Engineer: The target is a TOG domain-containing protein from Ascaridoidea: SCTRQCWKQHEKIVHEFQYISVIFERFKEKKPTLRDPLIECIDAVAATVNLDTLLDDFTASMDKPNPNIKLQACNFVYRVMKNYSQNCAPKKVIKGVAPLLIKFTSDSDAEVRDAACSALGSMMRLTGEKVMNTFIGNLQEDKVKMKKV

The starting design is a 93-residue minibinder: SWKILFKALAKLARALIEEIPDEKDRNLALSALDDLEEKIEEAENLEEAIEIIENMEDEFLGPEDVSEFVKKFFKEMFLIMIQLFKDMAKKKQ

Modelled complex:
Amino acid sequence: SCTRQCWKQHEKIVHEFQYISVIFERFKEKKPTLRDPLIECIDAVAATVNLDTLLDDFTASMDKPNPNIKLQACNFVYRVMKNYSQNCAPKKVIKGVAPLLIKFTSDSDAEVRDAACSALGSMMRLTGEKVMNTFIGNLQEDKVKMKKV
Amino acid sequence: SWKILFKALAKLARALIEEIPDEKDRNLALSALDDLEEKIEEAENLEEAIEIIENMEDEFLGPEDVSEFVKKFFKEMFLIMIQLFKDMAKKKQ
Repeated sequence: SCTRQCWKQHEKIVHEFQYISVIFERFKEKKPTLRDPLIECIDAVAATVNLDTLLDDFTASMDKPNPNIKLQACNFVYRVMKNYSQNCAPKKVIKGVAPLLIKFTSDSDAEVRDAACSALGSMMRLTGEKVMNTFIGNLQEDKVKMKKV
Repeated sequence: SWKILFKALAKLARALIEEIPDEKDRNLALSALDDLEEKIEEAENLEEAIEIIENMEDEFLGPEDVSEFVKKFFKEMFLIMIQLFKDMAKKKQ
């Protein structure tokens, strides 16, 4: 029926409707009046929602080619990791984002490269070099400098 | 905690509403957001907050005198709020 057709369409939209992606997409616009509200919003999400459940959606947003999205995603990881102690490190999130952050250390955008290095450093503070080296693989053999706490 | 998240979402919504060029649409949207904020202030838990948002969705998106632009804006905002609150409820597990 018409109502069942509307329910099917609504359910499909909800499955594709990823609020993390919607929020991060708005960074493409570079509007000054939206930047701080967007940052405050994603930080509030991180403080109130289990990031493990959002990991796939977040990494999909990180992997988009737009440099402003990549930059804000790296800065977001940095801010999130600063709020954890070593005893409470979000290991699943760290493992999930590490490959993308490593990729971004060679990004064409200089700000993205710097933000990725900072985000990786914040994660090394939480995990230590031994565990981080497991996530990074051969990164120690690359020229990427991992100045860490 | 969930009220802190709601306040952040409302601040973002207000910033987006200020970008609406039509004054009547903008004022209607601001009034609806103020009403939502008032109702959420009195909610004691996430279940009540979700119910308030769902009731406003039905009440606000049905009337014919609300422009399609404003209806679409709030439909997206309500979907975001409801999904976030449901995800917060799962965090307690």

How does it sit?

Analyst: Binder helix 1 lays leucines along the target from Leu34 to Thr48, with salt bridges to target Glu40 and Lys31. Helix 4 covers target Phe17, Tyr19 and Val45 and reaches Asn50. Every structure and binding effect here is a computed prediction, not a laboratory measurement.

Engineer: Take alanine in place of Leu12, isoleucine in place of Ala15, glycine in place of Glu19 and glutamine in place of Glu76. Leu12 rests on target Pro37, Leu38 and Cys41, and Glu19 pairs with target Lys31; the others make only glancing contact.

Analyst: Predicted affinity falls sharply, and no reliable pose emerges. Shrinking Leu12 probably leaves a hydrophobic gap, while glycine removes a salt bridge and can loosen the helix.

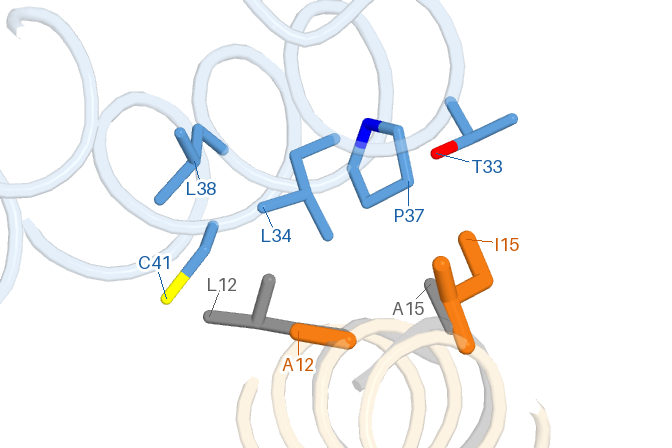
Alanine at 12 and isoleucine at 15, overlaid on the parent pose near target Leu34, Pro37 and Cys41, with old side chains gray, new ones orange and target residues blue. Throughout, dashed lines are the polar contacts of just the one model drawn; only those that persist from model to model count as bonds in the text.

Engineer: What about phenylalanine in place of Glu76, which grazes target Phe17 and Val22, and histidine in place of Met88, which contacts target Thr48?

Analyst: Predicted affinity falls. Phe76 meets target Phe17, while His88 finds no lasting partner. Either change could be responsible.

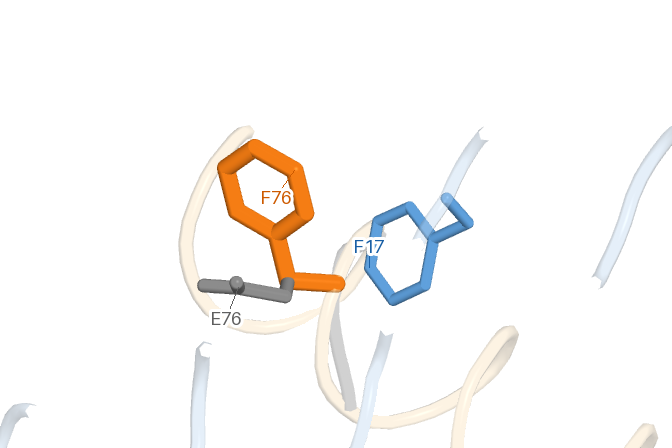
Phenylalanine at 76 beside target Phe17, with the old binder overlaid on the new pose.

Engineer: Consider glycine in place of Ser1, arginine in place of Lys11, tyrosine in place of Leu12 and arginine in place of Glu19. Ser1 brushes target Thr48, Lys11 and Glu19 make the salt bridges, and Leu12 covers target Leu38.

Analyst: There is a steep fall in predicted affinity, with no dependable placement. Tyrosine may crowd the leucine's site, and Arg19 would face a like charge in target Lys31.

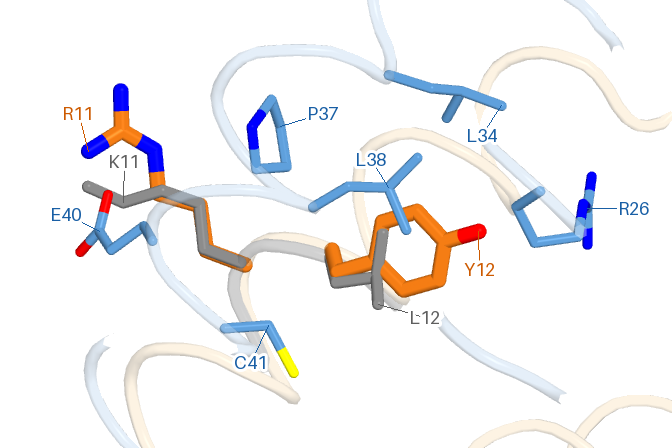
Tyrosine at 12 and arginine at 11, overlaid on the parent pose near target Leu38, Glu40 and Cys41.

Engineer: And lysine in place of Glu19, the partner of target Lys31, with phenylalanine in place of Lys91? Lys91 lies along target Thr48, Val49 and Asn50 and hydrogen-bonds to the Ala47 backbone.

Analyst: Predicted affinity falls a long way. Lys19 hydrogen-bonds to target Thr33 but sits near Lys31, so repulsion likely replaces attraction. Phe91 keeps target Val49 and Asn50 without the backbone bond.

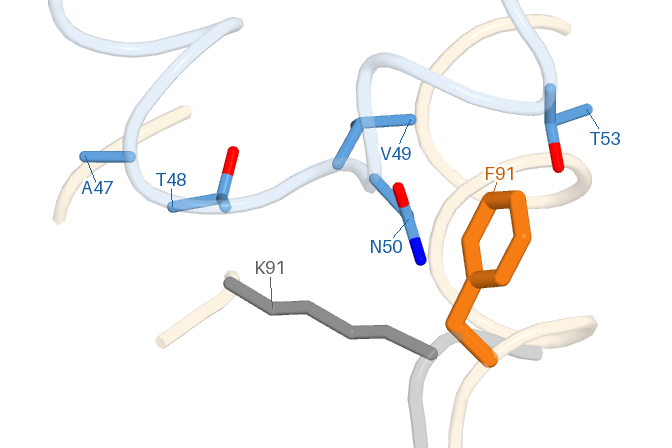
Phenylalanine at 91 near target Ala47, Val49 and Asn50.

Engineer: Suppose we have histidine in place of Ser1, isoleucine in place of Leu79, arginine in place of Ile80 and proline in place of Leu84. Ser1 skims target Thr48; the others cover target Phe17, Tyr19 and Val45.

Analyst: The fall in predicted affinity is large. The binder shifts, Ile79 disengages, Arg80 only grazes target His15 and Tyr19, and Pro84 meets Phe17. Binder Asp87 loses its hydrogen bond to target Tyr19. Proline probably distorts helix 4, and arginine seems ill suited to this hydrophobic patch.

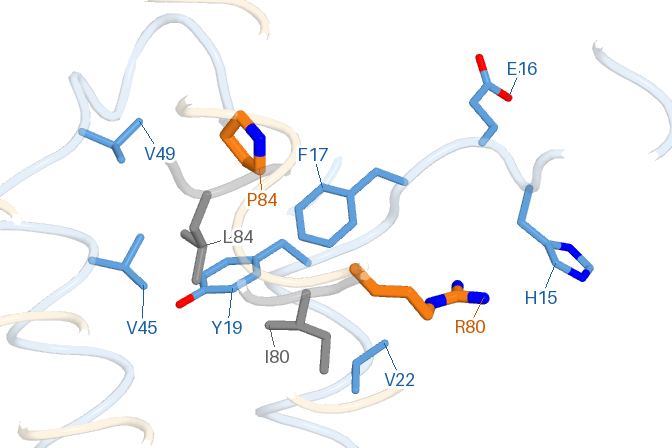
Arginine at 80 and proline at 84 near target His15, Phe17 and Tyr19.

Engineer: How about valine in place of Ser1, proline in place of Lys11, lysine in place of Met88 and phenylalanine in place of Lys91? Lys11 pairs with target Glu40, and the rest lie around target Thr48.

Analyst: Predicted affinity falls steeply, leaving the pose uncertain. Proline is a likely contributor, since it removes a salt bridge and interrupts the backbone hydrogen bonds of helix 1.

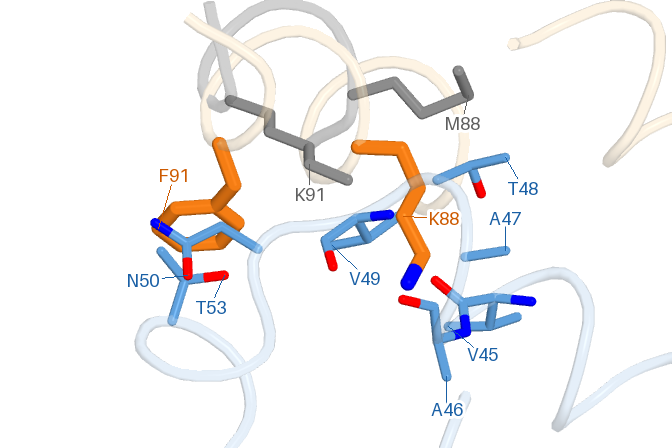
Lysine at 88 and phenylalanine at 91, overlaid on the parent pose near target Thr48, Val49 and Asn50.

Engineer: Now take lysine in place of Gln83, which leans on target Tyr19, and serine in place of Lys91, which bonds to the target's Ala47 backbone.

Analyst: Predicted affinity rises, and this design becomes the parent sequence. Lys83 keeps target Tyr19, adds Val14 and hydrogen-bonds to the His15 backbone, plausibly through its longer reach. Ser91 touches target Val49 and bonds to the Asn50 backbone. Elsewhere, binder Glu57 bonds to target His10, and binder Leu79 reaches target Ile13. Neither change can take sole credit.

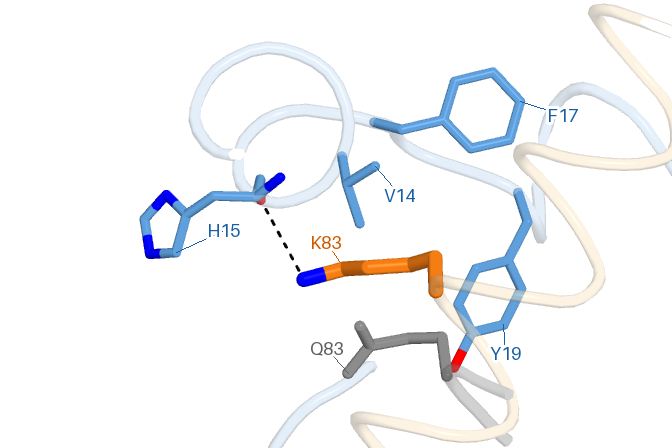
Lysine at 83 beside target Val14, His15 and Tyr19.

Engineer: What of proline in place of Glu68, which has no regular target contact, and phenylalanine in place of Leu79, which sits against target Ile13, Val14 and Phe17?

Analyst: This pair makes predicted affinity fall. Neither new residue holds a contact, and the bond to target His10 disappears. The rigid ring may fit less well than leucine, or proline may disturb helix 4.

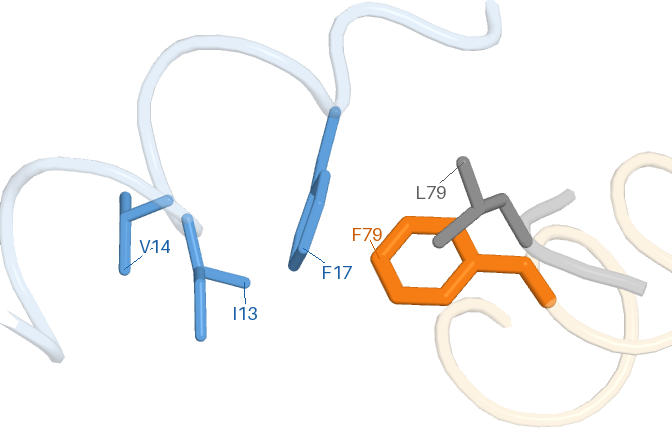
Phenylalanine at 79 near target Ile13, Val14 and Phe17.

Engineer: Consider valine in place of Leu5, leucine in place of Lys11, aspartate in place of Glu54 and glutamine in place of Lys86. Leu5 covers target Ala44 and Val45, Lys11 pairs with target Glu40, and the others lightly touch target Trp7, His10 and Val14.

Analyst: Predicted affinity falls markedly. The pose moves, with Asp54 meeting target His10 and Gln86 meeting Trp7. Val5 no longer reaches target Val45, and Leu11 cannot form a salt bridge, so helix 1 probably loses grip.

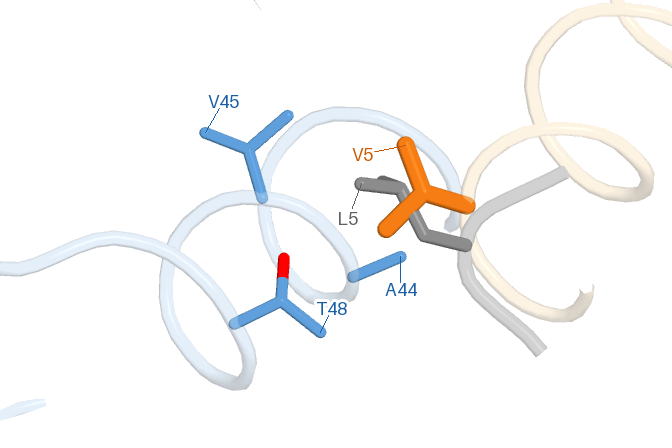
Valine at 5 near target Ala44, Val45 and Thr48.

Engineer: And glycine in place of Ala29 with threonine in place of Ile52? Neither old residue engages the target.

Analyst: Predicted affinity holds about level, and the parent sequence stays. These positions in helices 2 and 3 remain outside the interface, which probably explains it.

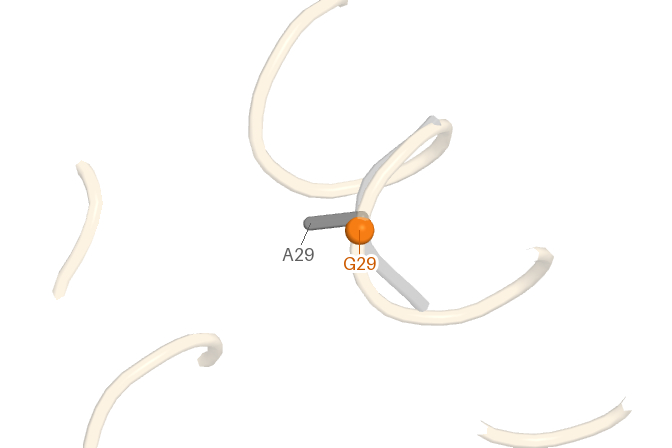
Glycine at 29, with no target residue close enough to draw.

Engineer: Take aspartate in place of Leu9, phenylalanine in place of Leu12, valine in place of Leu79 and isoleucine in place of Leu84. The first two share target Cys41, Leu79 contacts target Phe17, and Leu84 contacts target Tyr19 and Val45.

Analyst: Predicted affinity falls heavily, and the docking is unresolved. Burying aspartate's charge would be costly, and phenylalanine may crowd the same patch.

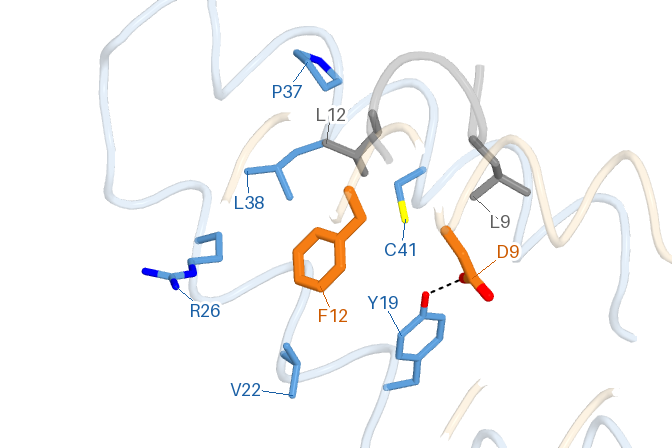
Aspartate at 9 and phenylalanine at 12 near target Pro37, Leu38 and Cys41.

Engineer: What happens with tyrosine in place of Ser1, at the edge of target Thr48, and leucine in place of Glu57, which hydrogen-bonds to target His10?

Analyst: A large fall in predicted affinity follows. Tyr1 still only brushes target Thr48, Leu57 lets go of His10, and binder Glu76 leaves target Val22. These modest differences don't readily explain so large an effect.

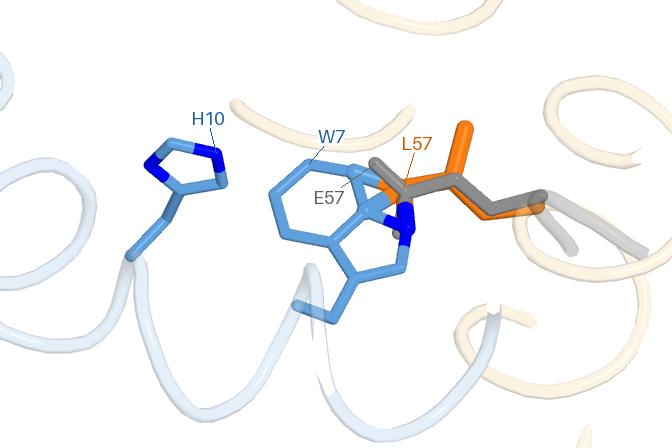
Leucine at 57 near target Trp7 and His10.

Engineer: Suppose we have threonine in place of Leu5, glutamate in place of Leu12, tyrosine in place of Leu16 and alanine in place of Asp87. The leucines touch target Val45, Leu38 and Leu34 respectively, and Asp87 hydrogen-bonds to target Tyr19.

Analyst: Predicted affinity falls far, with no trustworthy pose. Helix 1 presumably suffers from presenting polar groups to a nonpolar surface, and alanine cannot keep the hydrogen bond.

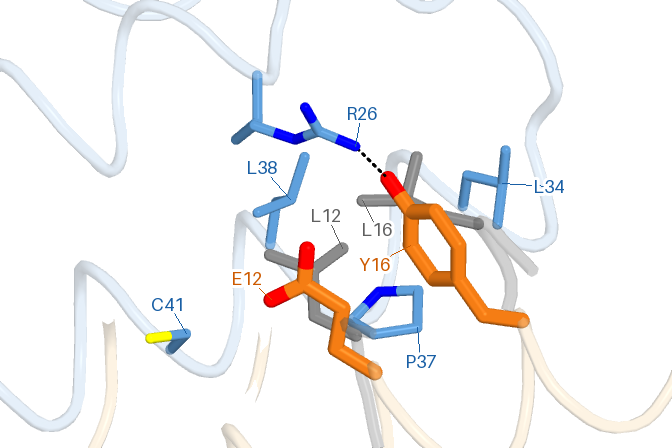
Glutamate at 12 and tyrosine at 16 near target Leu34, Leu38 and Cys41.

Engineer: How about arginine in place of Asp58, methionine in place of Ile80, isoleucine in place of Leu84 and alanine in place of Met88? Asp58 has no target partner; Ile80 touches target Phe17 and Tyr19, Leu84 touches Tyr19 and Val45, and Met88 touches Thr48.

Analyst: Here predicted affinity rises, so all four changes enter the parent sequence. Met80 keeps its predecessor's contacts and adds target Ile23, suggesting that a longer, flexible chain fills this patch better. Ile84 keeps the same partners, Ala88 only skims the surface and Arg58 stays clear. Binder Glu19 also gains a salt bridge to target Arg26. The individual contributions remain unknown.

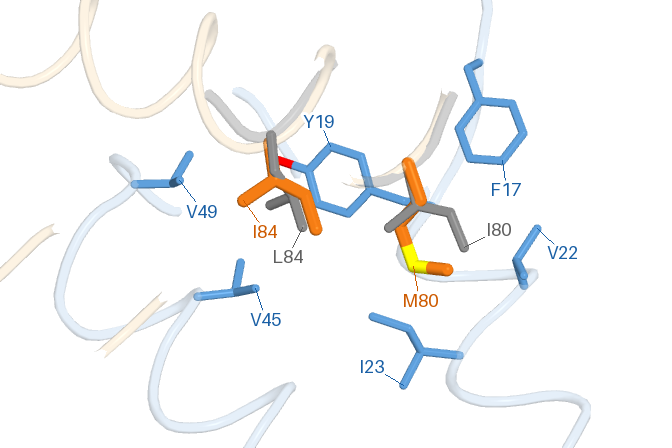
Methionine at 80 and isoleucine at 84 among target Phe17, Tyr19, Ile23 and Val45.

Engineer: Consider valine in place of Leu5, leucine in place of Lys11, aspartate in place of Leu12 and methionine in place of Glu19. The old leucines cover target Val45 and Leu38, and the charged residues pair with target Glu40, Arg26 and Lys31.

Analyst: Predicted affinity falls drastically, and no clear pose forms. Helix 1 gives up its salt bridges and takes a charge into its hydrophobic face, both likely costs.

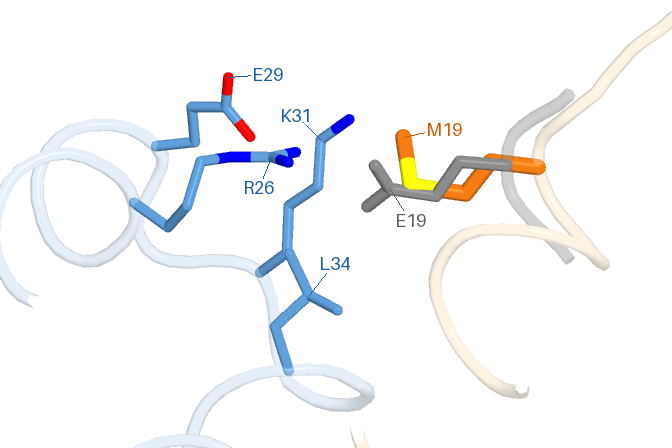
Methionine at 19, overlaid on the parent pose near target Arg26, Glu29 and Lys31.

Engineer: And tyrosine in place of Leu5, arginine in place of Leu16, arginine in place of Lys86 and glutamine in place of Ala88? Leu5 lies on target Ala44, Val45 and Thr48, Leu16 lies on target Leu34, and the others hardly make contact.

Analyst: Again predicted affinity falls sharply, without a credible placement. Tyrosine may be too bulky there, and arginine is probably a poor partner for target Leu34.

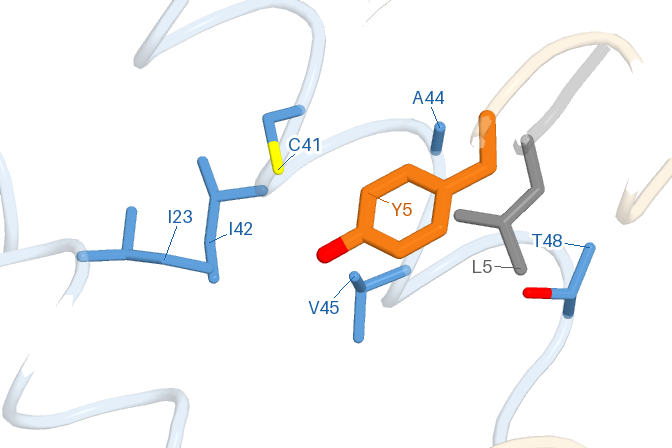
Tyrosine at 5, overlaid on the parent pose near target Ala44, Val45 and Thr48.

Engineer: What about asparagine in place of Lys83, which spans target Val14, His15 and Tyr19, and tyrosine in place of Asp87, which bonds to Tyr19 and touches Val49?

Analyst: The design shows a steep fall in predicted affinity. Shorter Asn83 misses target Val14. Tyr87 reaches target Glu16, Thr53 and Leu54 but loses the Tyr19 hydrogen bond. The added surface apparently doesn't make up for those losses.

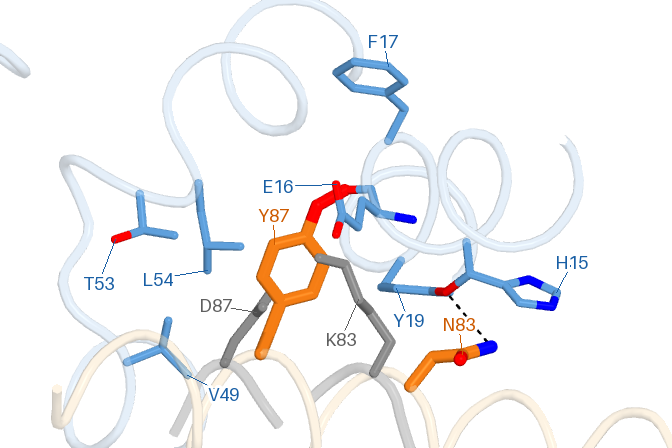
Asparagine at 83 and tyrosine at 87 near target His15, Tyr19 and Leu54.

Engineer: Take phenylalanine in place of Glu57, which bonds to target His10, and methionine in place of Phe85, which has no consistent target contact.

Analyst: Predicted affinity barely moves, and the parent sequence stands. Neither new residue engages the target. The His10 bond therefore looks dispensable, and its loss alone is unlikely to explain the earlier fall with leucine at 57.

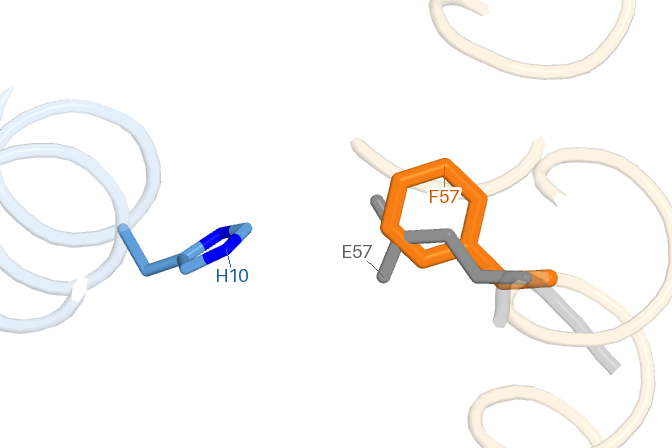
Phenylalanine at 57 near target His10.

Engineer: Which design comes out best?

Analyst: The one carrying Arg58, Met80, Lys83, Ile84, Ala88 and Ser91, with higher predicted affinity than the start and a confidently modelled interface: SWKILFKALAKLARALIEEIPDEKDRNLALSALDDLEEKIEEAENLEEAIEIIENMEREFLGPEDVSEFVKKFFKEMFLMMIKIFKDAAKSKQ

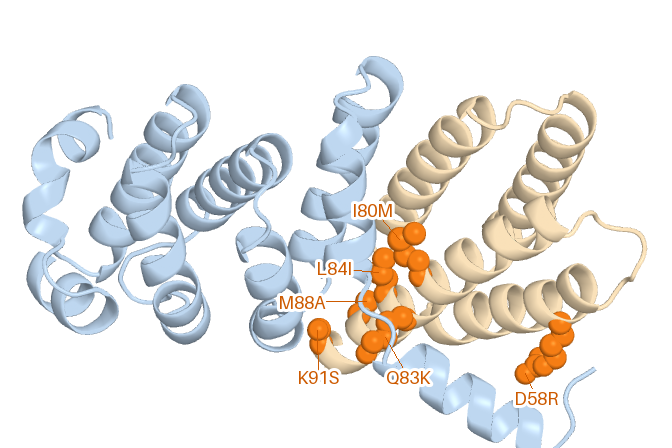
The final complex, with the target pale blue, the binder pale orange and side chains that differ from the start as orange spheres.

Engineer: So what does this target want?

Analyst: The predictions favor leucines at binder positions 5, 9, 12 and 16, along the target's surface from Leu34 to Thr48. Beside them, Lys11 pairs with target Glu40, and Glu19 with target Arg26 and Lys31.

On helix 4, they favor nonpolar, non-aromatic side chains at 79, 80 and 84 against target Phe17, Tyr19, Ile23 and Val45. A long lysine at 83, a hydrogen-bonding aspartate at 87 and a small serine at 91 complete that face.

They disfavor charges or bulky rings at those nonpolar positions, a positive charge at 19, and proline within either contact helix. Because changes come in groups, these preferences are inferences rather than isolated effects.